Designing a minibinder against the bacterial ribonuclease VapC

Target sequence: MRALLDINVIIALLDRGHVMHRAACLWMEQELQDGWATSPIIENGVVRIMSQPAYPNHHPAPQVAARLTEACNHPSHQFWPEEISLLQKGLIRWERLLAPRQITDCYLLALAVTRGGRFVSFDKRISLELVPSSGAANLAIIPPVAP

Starting binder sequence: GLTKEEEKEYKQYRAAEDVDALVDFMEKAMKERGVSEKEIEKFLDKVEKLTDEKEELNYIDKEVEKRLQ

Modelled complex:
Amino acid sequence: MRALLDINVIIALLDRGHVMHRAACLWMEQELQDGWATSPIIENGVVRIMSQPAYPNHHPAPQVAARLTEACNHPSHQFWPEEISLLQKGLIRWERLLAPRQITDCYLLALAVTRGGRFVSFDKRISLELVPSSGAANLAIIPPVAP
Amino acid sequence: GLTKEEEKEYKQYRAAEDVDALVDFMEKAMKERGVSEKEIEKFLDKVEKLTDEKEELNYIDKEVEKRLQ
């Protein structure tokens, strides 16, 4: 399954100083068999977060965008438009939502399901229950590497 | 206070407003400092009861200053 990489995973891959850099790189080497993907939400988040002055290894937004463009030129990459609506009936079990911050992850998980792929993140709290069409195969959580 | 590695990790997650990563960071950092399980549970329960992301982030920032500084 093609891997839709969460914002946090791509940031870790692009920043050698990220505490999860090695974990993300190992996962890509071992588990990435069918390529990776980005969507507009993911690309927006990567550029916005890594260009913030508060981000330890921040760079100006044009430089972050250029680095991400270079990564996305690799033959293993696909750009996935956000072709589904968050408001589509049955996409999200809204009654089970615990907090608004879960909404973006649910949408990205649903996008990955629609594409026959998997959503890949560091966030172990992403809920398959919120996305009725999802199953265990549609989500991968990258663990930290042992010291 | 925070080690260099902890400060970098905290800043990375905080700039991303990543509450889940910040919670995991806090739990790990408190355990390494010998904070009692009871105090760690109080922290986790408080974050769980806050549903406003700004309140969650503010509470975590205060606890980092209080317990890890």

Every structure and binding effect described here is a computer prediction, not a measurement.

Candidate 1. Q: The starting binder is the baseline, the design to beat. Its Ala16, in the first helix, rests against target Ile49. What follows from swapping alanine 16 to valine? A: The swap is predicted to destabilize the complex greatly, and the baseline stays. No reliable binding arrangement emerges. Valine branches right next to the backbone, which may suit this helical position poorly.

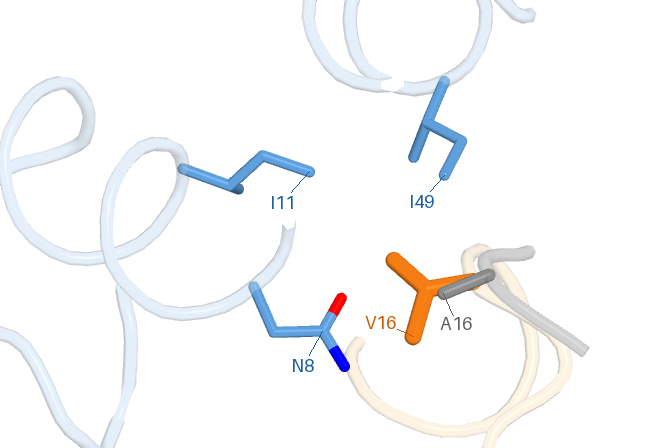
Alanine 16 to valine near target Asn8, Ile11 and Ile49, with the old side chain gray, the new one orange and target residues blue. Throughout, dashed lines are the polar contacts of just the one model drawn; the discussion ignores those that don't recur across predictions.

Candidate 2. Q: Binder Glu9 lies against target Val19, while binder Asp18, in a loop, grazes target Asn8. What if glutamate 9 goes to aspartate and aspartate 18 to valine? A: A large destabilization is predicted, so neither swap is kept. The model cannot place this binder with confidence. Aspartate is a poorer helix former and valine removes a charge from the loop, but their effects cannot be separated.

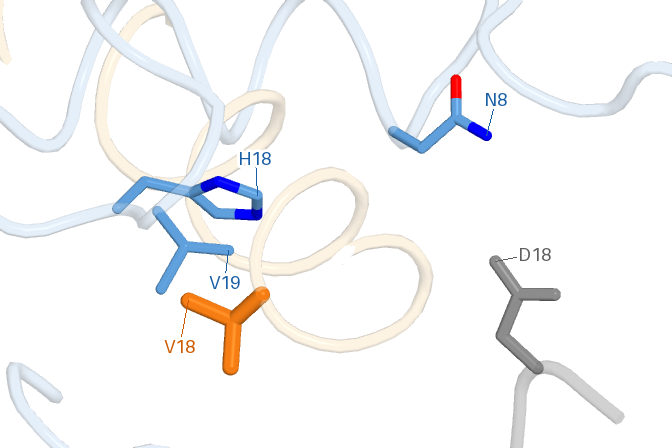
Aspartate 18 to valine, laid onto the earlier design's pose, with target Asn8, His18 and Val19.

Candidate 3. Q: Lys11 in the binder's first helix leans on target Pro56. How does swapping lysine 11 to aspartate fare? A: Predicted stability is about the same, and the baseline stands. Asp11 still meets Pro56, and binder Glu56 gains packing against target Arg101. Proline is uncharged, which may explain why reversing the charge beside it matters little.

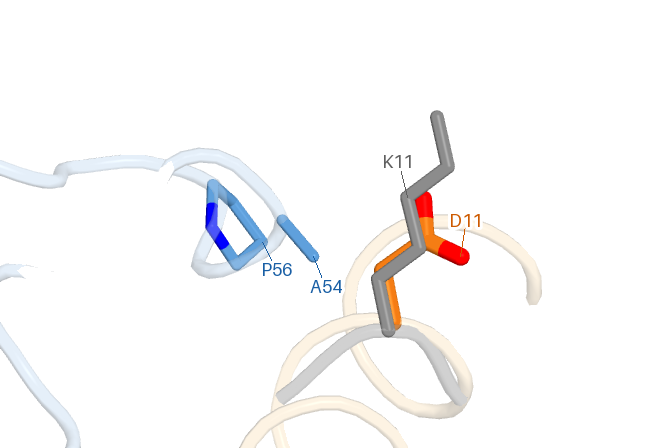
Lysine 11 to aspartate beside target Ala54 and Pro56.

Candidate 4. Q: Binder Ala15 sits against target Ala54 and Tyr55, and Glu56, in the binder's fourth helix, forms a salt bridge with target Arg101. What comes of alanine 15 to leucine with glutamate 56 to aspartate? A: The pair is predicted to destabilize the complex severely and is dropped. Its placement is uncertain. Leucine's branched shape might fit badly, or the shorter aspartate might fall short of the arginine.

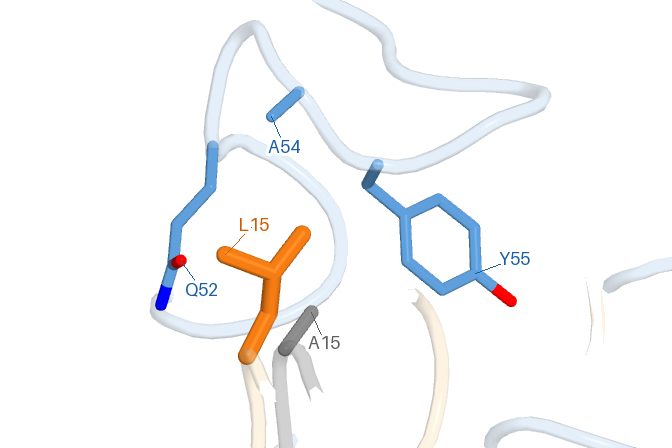
Alanine 15 to leucine near target Gln52, Ala54 and Tyr55.

Candidate 5. Q: Binder Gln12 hydrogen-bonds to the backbone of target Gly17 and Val19 and nestles against target His18, Tyr55 and Pro56. The binder's own Val19, in its second helix, touches target Arg101. What about glutamine 12 to aspartate plus valine 19 to aspartate? A: The predicted complex is far less stable, leaving the baseline in place. No dependable arrangement is found. Both swaps put charge where neutral side chains were packed, and shedding water from either carboxylate could be costly.

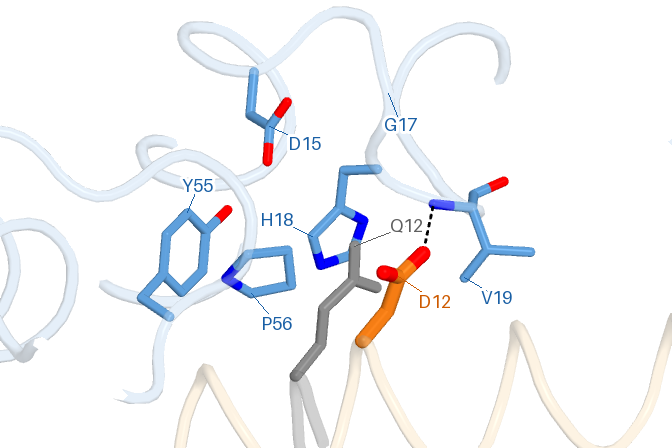
Glutamine 12 to aspartate among target Asp15, Gly17, His18, Val19, Tyr55 and Pro56.

Candidate 6. Q: Asp24 in the binder's second helix makes salt bridges with target Lys124 and Arg125. What does aspartate 24 to glutamate do? A: The prediction shows essentially no change, and Asp24 is retained. Glu24 rests against Lys124 but makes neither salt bridge. Those particular bridges may add little, or the preserved negative charge may be enough near this basic loop.

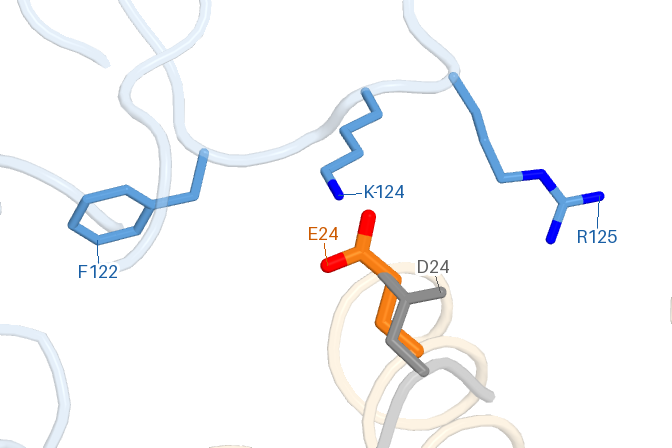
Aspartate 24 to glutamate by target Phe122, Lys124 and Arg125.

Candidate 7. Q: Binder Ala16 contacts target Ile49 through its methyl group. What happens with alanine 16 to glycine? A: The complex is predicted to be about as stable as before, so the baseline holds. Gly16 only brushes Ile49. The methyl contact seems to contribute little, and losing it is tolerated much better than introducing valine.

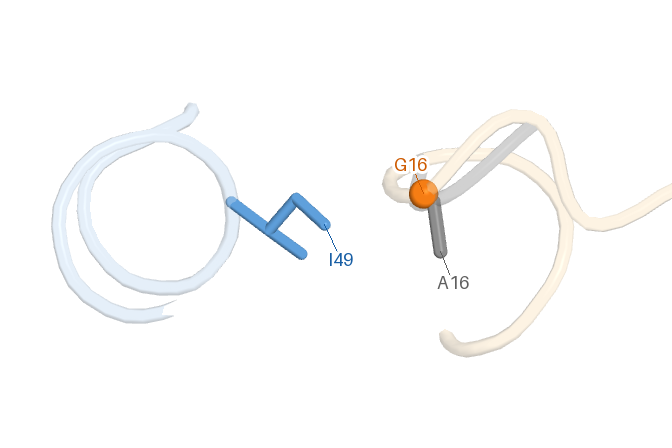
Alanine 16 to glycine opposite target Ile49.

Candidate 8. Q: Binder Glu9 and Lys11 touch target Val19 and Pro56, respectively. What is the effect of glutamate 9 to arginine with lysine 11 to isoleucine? A: Together they are predicted to destabilize the complex sharply, and both are discarded. The binder has no trustworthy position. Position 11 accepts aspartate, which casts some suspicion on the charge reversal at 9, though isoleucine is not tested alone.

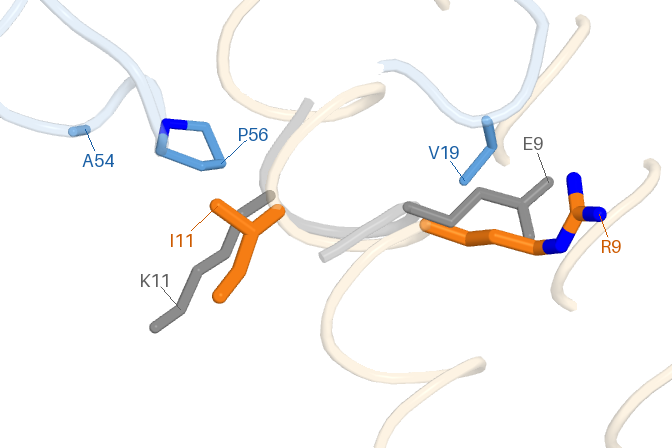
Glutamate 9 to arginine and lysine 11 to isoleucine, with target Val19, Ala54 and Pro56.

Candidate 9. Q: Binder Glu9 has target Val19 as its only partner. What does glutamate 9 to histidine do by itself? A: It is predicted to destabilize the complex, and the baseline remains. The model settles on no convincing arrangement. This single swap shows that position 9 matters. A rigid ring may sit awkwardly there, although one contact with valine does not explain the loss.

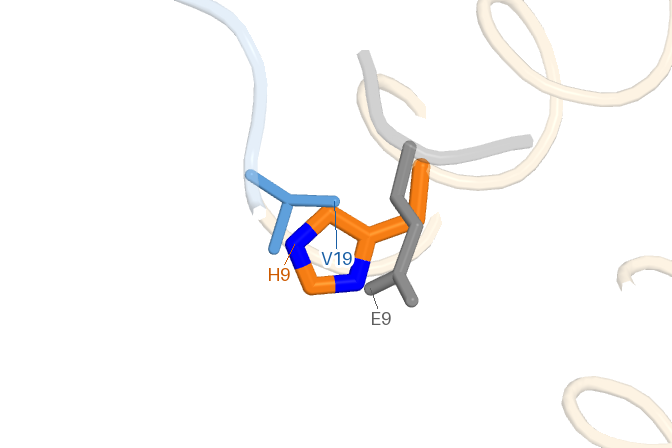
Glutamate 9 to histidine next to target Val19.

Candidate 10. Q: Binder Glu9 meets target Val19, and Glu53, in the binder's fourth helix, lies against target Arg101. How do glutamate 9 to lysine and glutamate 53 to leucine fare? A: Predicted stability falls, so neither is carried forward. The binder's placement is again unreliable. Removing two acids and adding a base may be unfavorable against a site bearing arginines and a lysine, but either swap could be responsible.

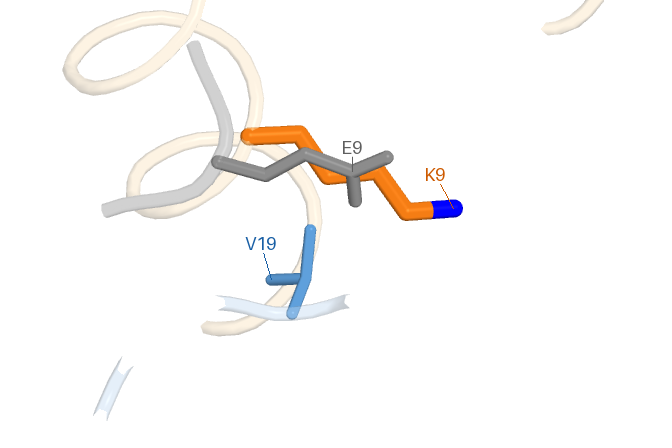
Glutamate 9 to lysine next to target Val19.

Candidate 11. Q: Binder Glu53 rests on target Arg101, and binder Glu56 forms a salt bridge with it. What follows from glutamate 53 to isoleucine and glutamate 56 to lysine? A: The complex is predicted to be strongly destabilized, and the baseline is unchanged. No credible binding arrangement appears. The pair strips both acids from beside Arg101 and adds a positive charge, so repulsion is a plausible cause.

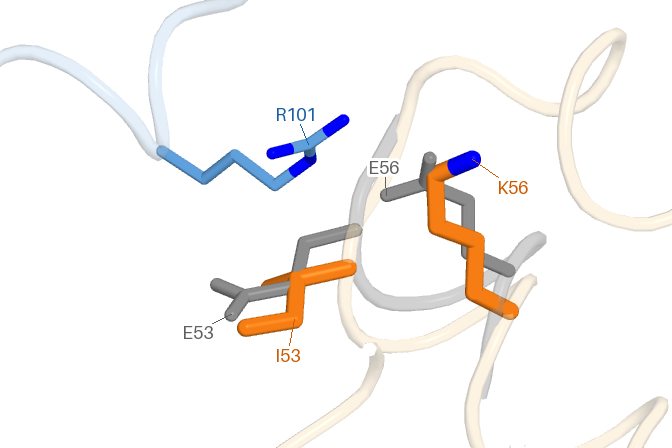
Glutamate 53 to isoleucine and glutamate 56 to lysine around target Arg101.

Candidate 12. Q: Binder Gln12 contacts the target's Gly17 to Val19 loop along with Tyr55 and Pro56, while binder Asp24 pairs with target Lys124 and Arg125. What about glutamine 12 to arginine and aspartate 24 to phenylalanine? A: This candidate is predicted to destabilize the complex substantially and is set aside. Its position on the target is unresolved. Arginine may be too long or too charged for the enclosed site, and phenylalanine offers the basic loop no countercharge. Their shares are unknown.

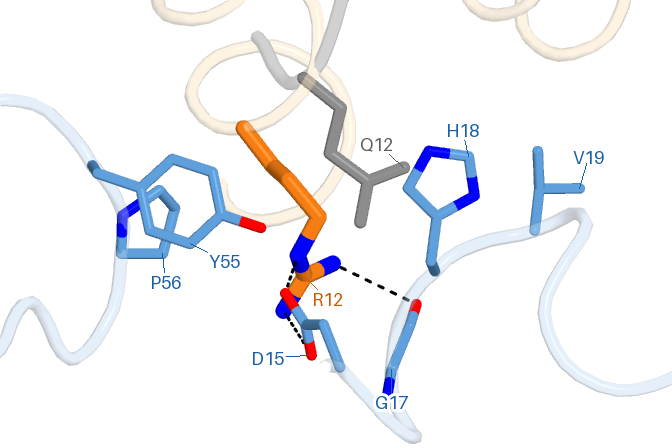
Glutamine 12 to arginine among target Asp15, Gly17, His18, Val19, Tyr55 and Pro56.

Candidate 13. Q: Binder Ala15 touches target Ala54 and Tyr55. What does alanine 15 to methionine bring? A: Predicted stability hardly moves, and alanine stays. Met15 keeps the Ala54 contact, loses Tyr55, and gains packing and a backbone hydrogen bond with target Gln52. A flexible side chain apparently finds room here, trading one contact for another.

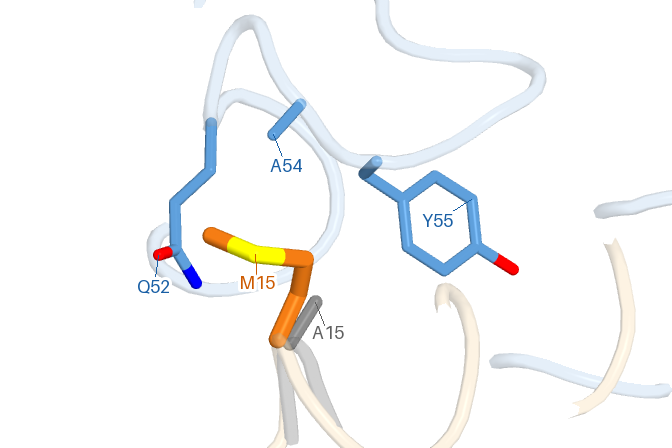
Alanine 15 to methionine near target Gln52, Ala54 and Tyr55.

Candidate 14. Q: Binder Glu53 lies against target Arg101. What is the effect of glutamate 53 to aspartate? A: The swap is predicted to stabilize the complex, and this candidate becomes the baseline. Asp53 scarcely reaches Arg101, so direct contacts do not explain the gain. The shorter acid may keep a helpful charge nearby while leaving the arginine more room.

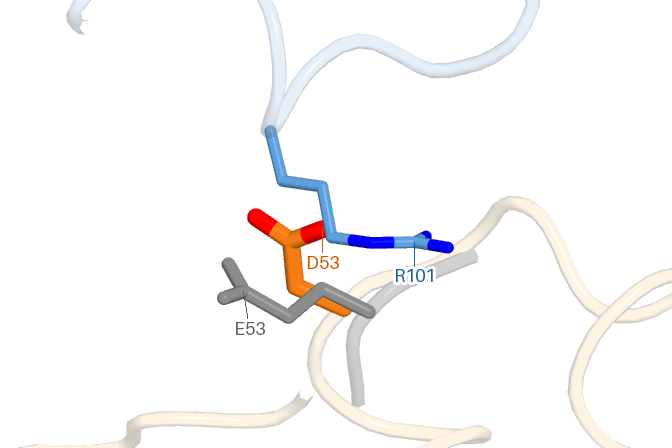
Glutamate 53 to aspartate near target Arg101.

Candidate 15. Q: In the baseline carrying Asp53, binder Glu9 still touches target Val19. What happens with glutamate 9 to alanine? A: A more stable complex is predicted, and Ala9 joins the baseline. It keeps the Val19 contact, and binder Lys8 now reaches that residue too. Alanine favors helices and may make room for its neighbor. An acid at 9 is evidently not essential.

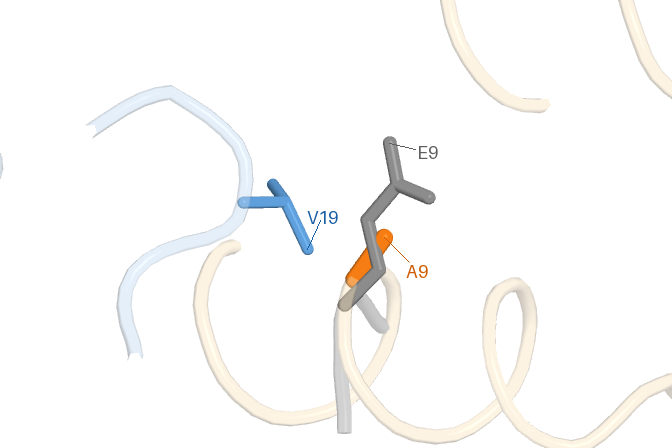
Glutamate 9 to alanine next to target Val19.

Candidate 16. Q: Binder Gln12 hydrogen-bonds to the target backbone at Gly17 and Val19 and contacts target His18, Tyr55 and Pro56. Asp20, in the binder's second helix, presses on target Asp123 and Arg125, putting two negative charges close together. What comes of glutamine 12 to isoleucine with aspartate 20 to serine? A: The pair is predicted to stabilize the complex, and both enter the baseline. Ile12 gives up the hydrogen bonds but keeps its packing on the three rings. Ser20 hydrogen-bonds to Asp123 and Arg125, including a backbone bond to the latter, while binder Lys8 loses target Val19. Nonpolar packing at 12 and relief of repulsion at 20 could each help, but neither is tested alone.

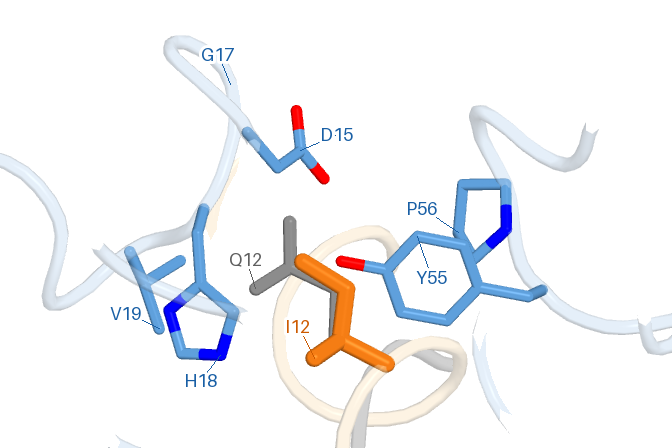
Glutamine 12 to isoleucine among target Asp15, Gly17, His18, Val19, Tyr55 and Pro56.

Candidate 17. Q: Binder Ala9 touches target Val19, and binder Ala16 touches target Ile49. How do alanine 9 to arginine and alanine 16 to methionine fare? A: They are predicted to destabilize the complex and are not kept. Arg9 holds the Val19 contact, which binder Lys8 regains, and Met16 reaches target Asn8, Ile11, Ile49 and Tyr55. However, binder Lys11 loses target Pro56, and Ile12 loses Tyr55. Methionine may nudge the helix away from these partners, or the added positive charge may be at fault.

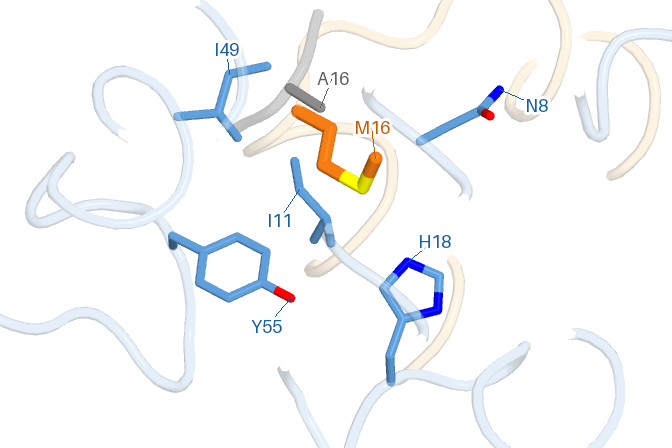
Alanine 16 to methionine among target Asn8, Ile11, His18, Ile49 and Tyr55.

Candidate 18. Q: Binder Ala9 rests on target Val19, while Asn58, in the binder's fourth helix, has no steady target contact. What follows from alanine 9 to glutamate and asparagine 58 to glutamate? A: The prediction is a more stable complex, making this the new baseline. Glu9 touches Val19, and Glu58 stays clear of the target. Binder Lys8 gains target Pro56, while binder Tyr13 loses target Val19. These contacts explain little. Extra negative charge or a steadier fourth helix may help, and since alanine earlier outperformed glutamate at 9, the restored Glu9 cannot be credited on its own.

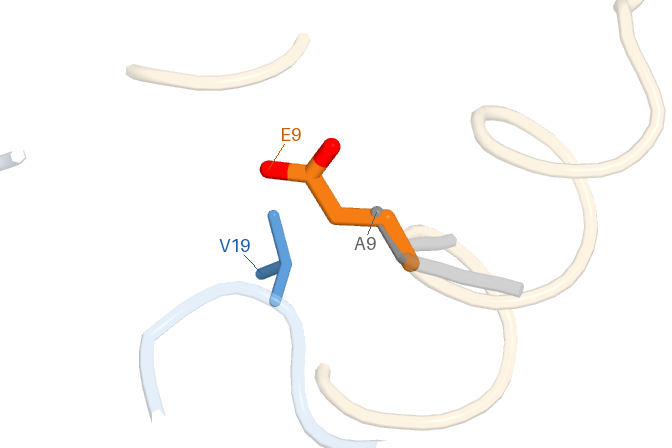
Alanine 9 to glutamate next to target Val19.

Candidate 18 is the best design overall, with a confidently modelled interface and a complex predicted to be far more stable than the starting one. It carries glutamine 12 to isoleucine, aspartate 20 to serine, glutamate 53 to aspartate and asparagine 58 to glutamate, with position 9 back at its original glutamate.

Final binder sequence: GLTKEEEKEYKIYRAAEDVSALVDFMEKAMKERGVSEKEIEKFLDKVEKLTDDKEELEYIDKEVEKRLQ

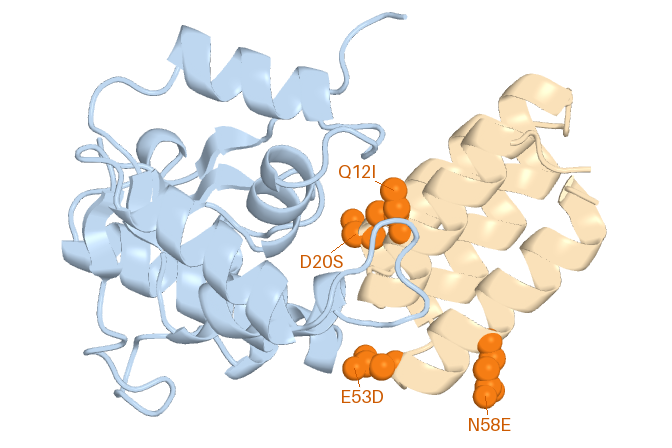
The whole final complex, with the target pale blue, the binder pale orange and the side chains that differ from the start as orange spheres.

The predictions favor a first helix that fits closely against the target's loops. Binder Lys8 hydrogen-bonds to the backbone of target Gly17, and neutral, nonpolar Ile12 sits against target His18, Tyr55 and Pro56. Alanine suffices at binder positions 15 and 16, with methionine tolerated at 15 and glycine at 16. Position 9, facing target Val19, does well with alanine or glutamate, and position 11 accepts lysine or aspartate.

Across the rest of the site, the predictions favor acids near the target's basic residues: Asp53 and Glu56 near Arg101, which the binder's Val19 also touches, and aspartate or glutamate at 24 by Lys124 and Arg125. Position 20 also faces the target's acidic Asp123, and the best design has a small, neutral hydrogen-bonding serine there.

The clearest swaps to avoid are valine at binder position 16 and histidine at 9, each predicted to destabilize the complex alone. On the weaker evidence of paired swaps, the predictions also disfavor a basic residue at 9, a charge at 12, and removing the acids around target Arg101.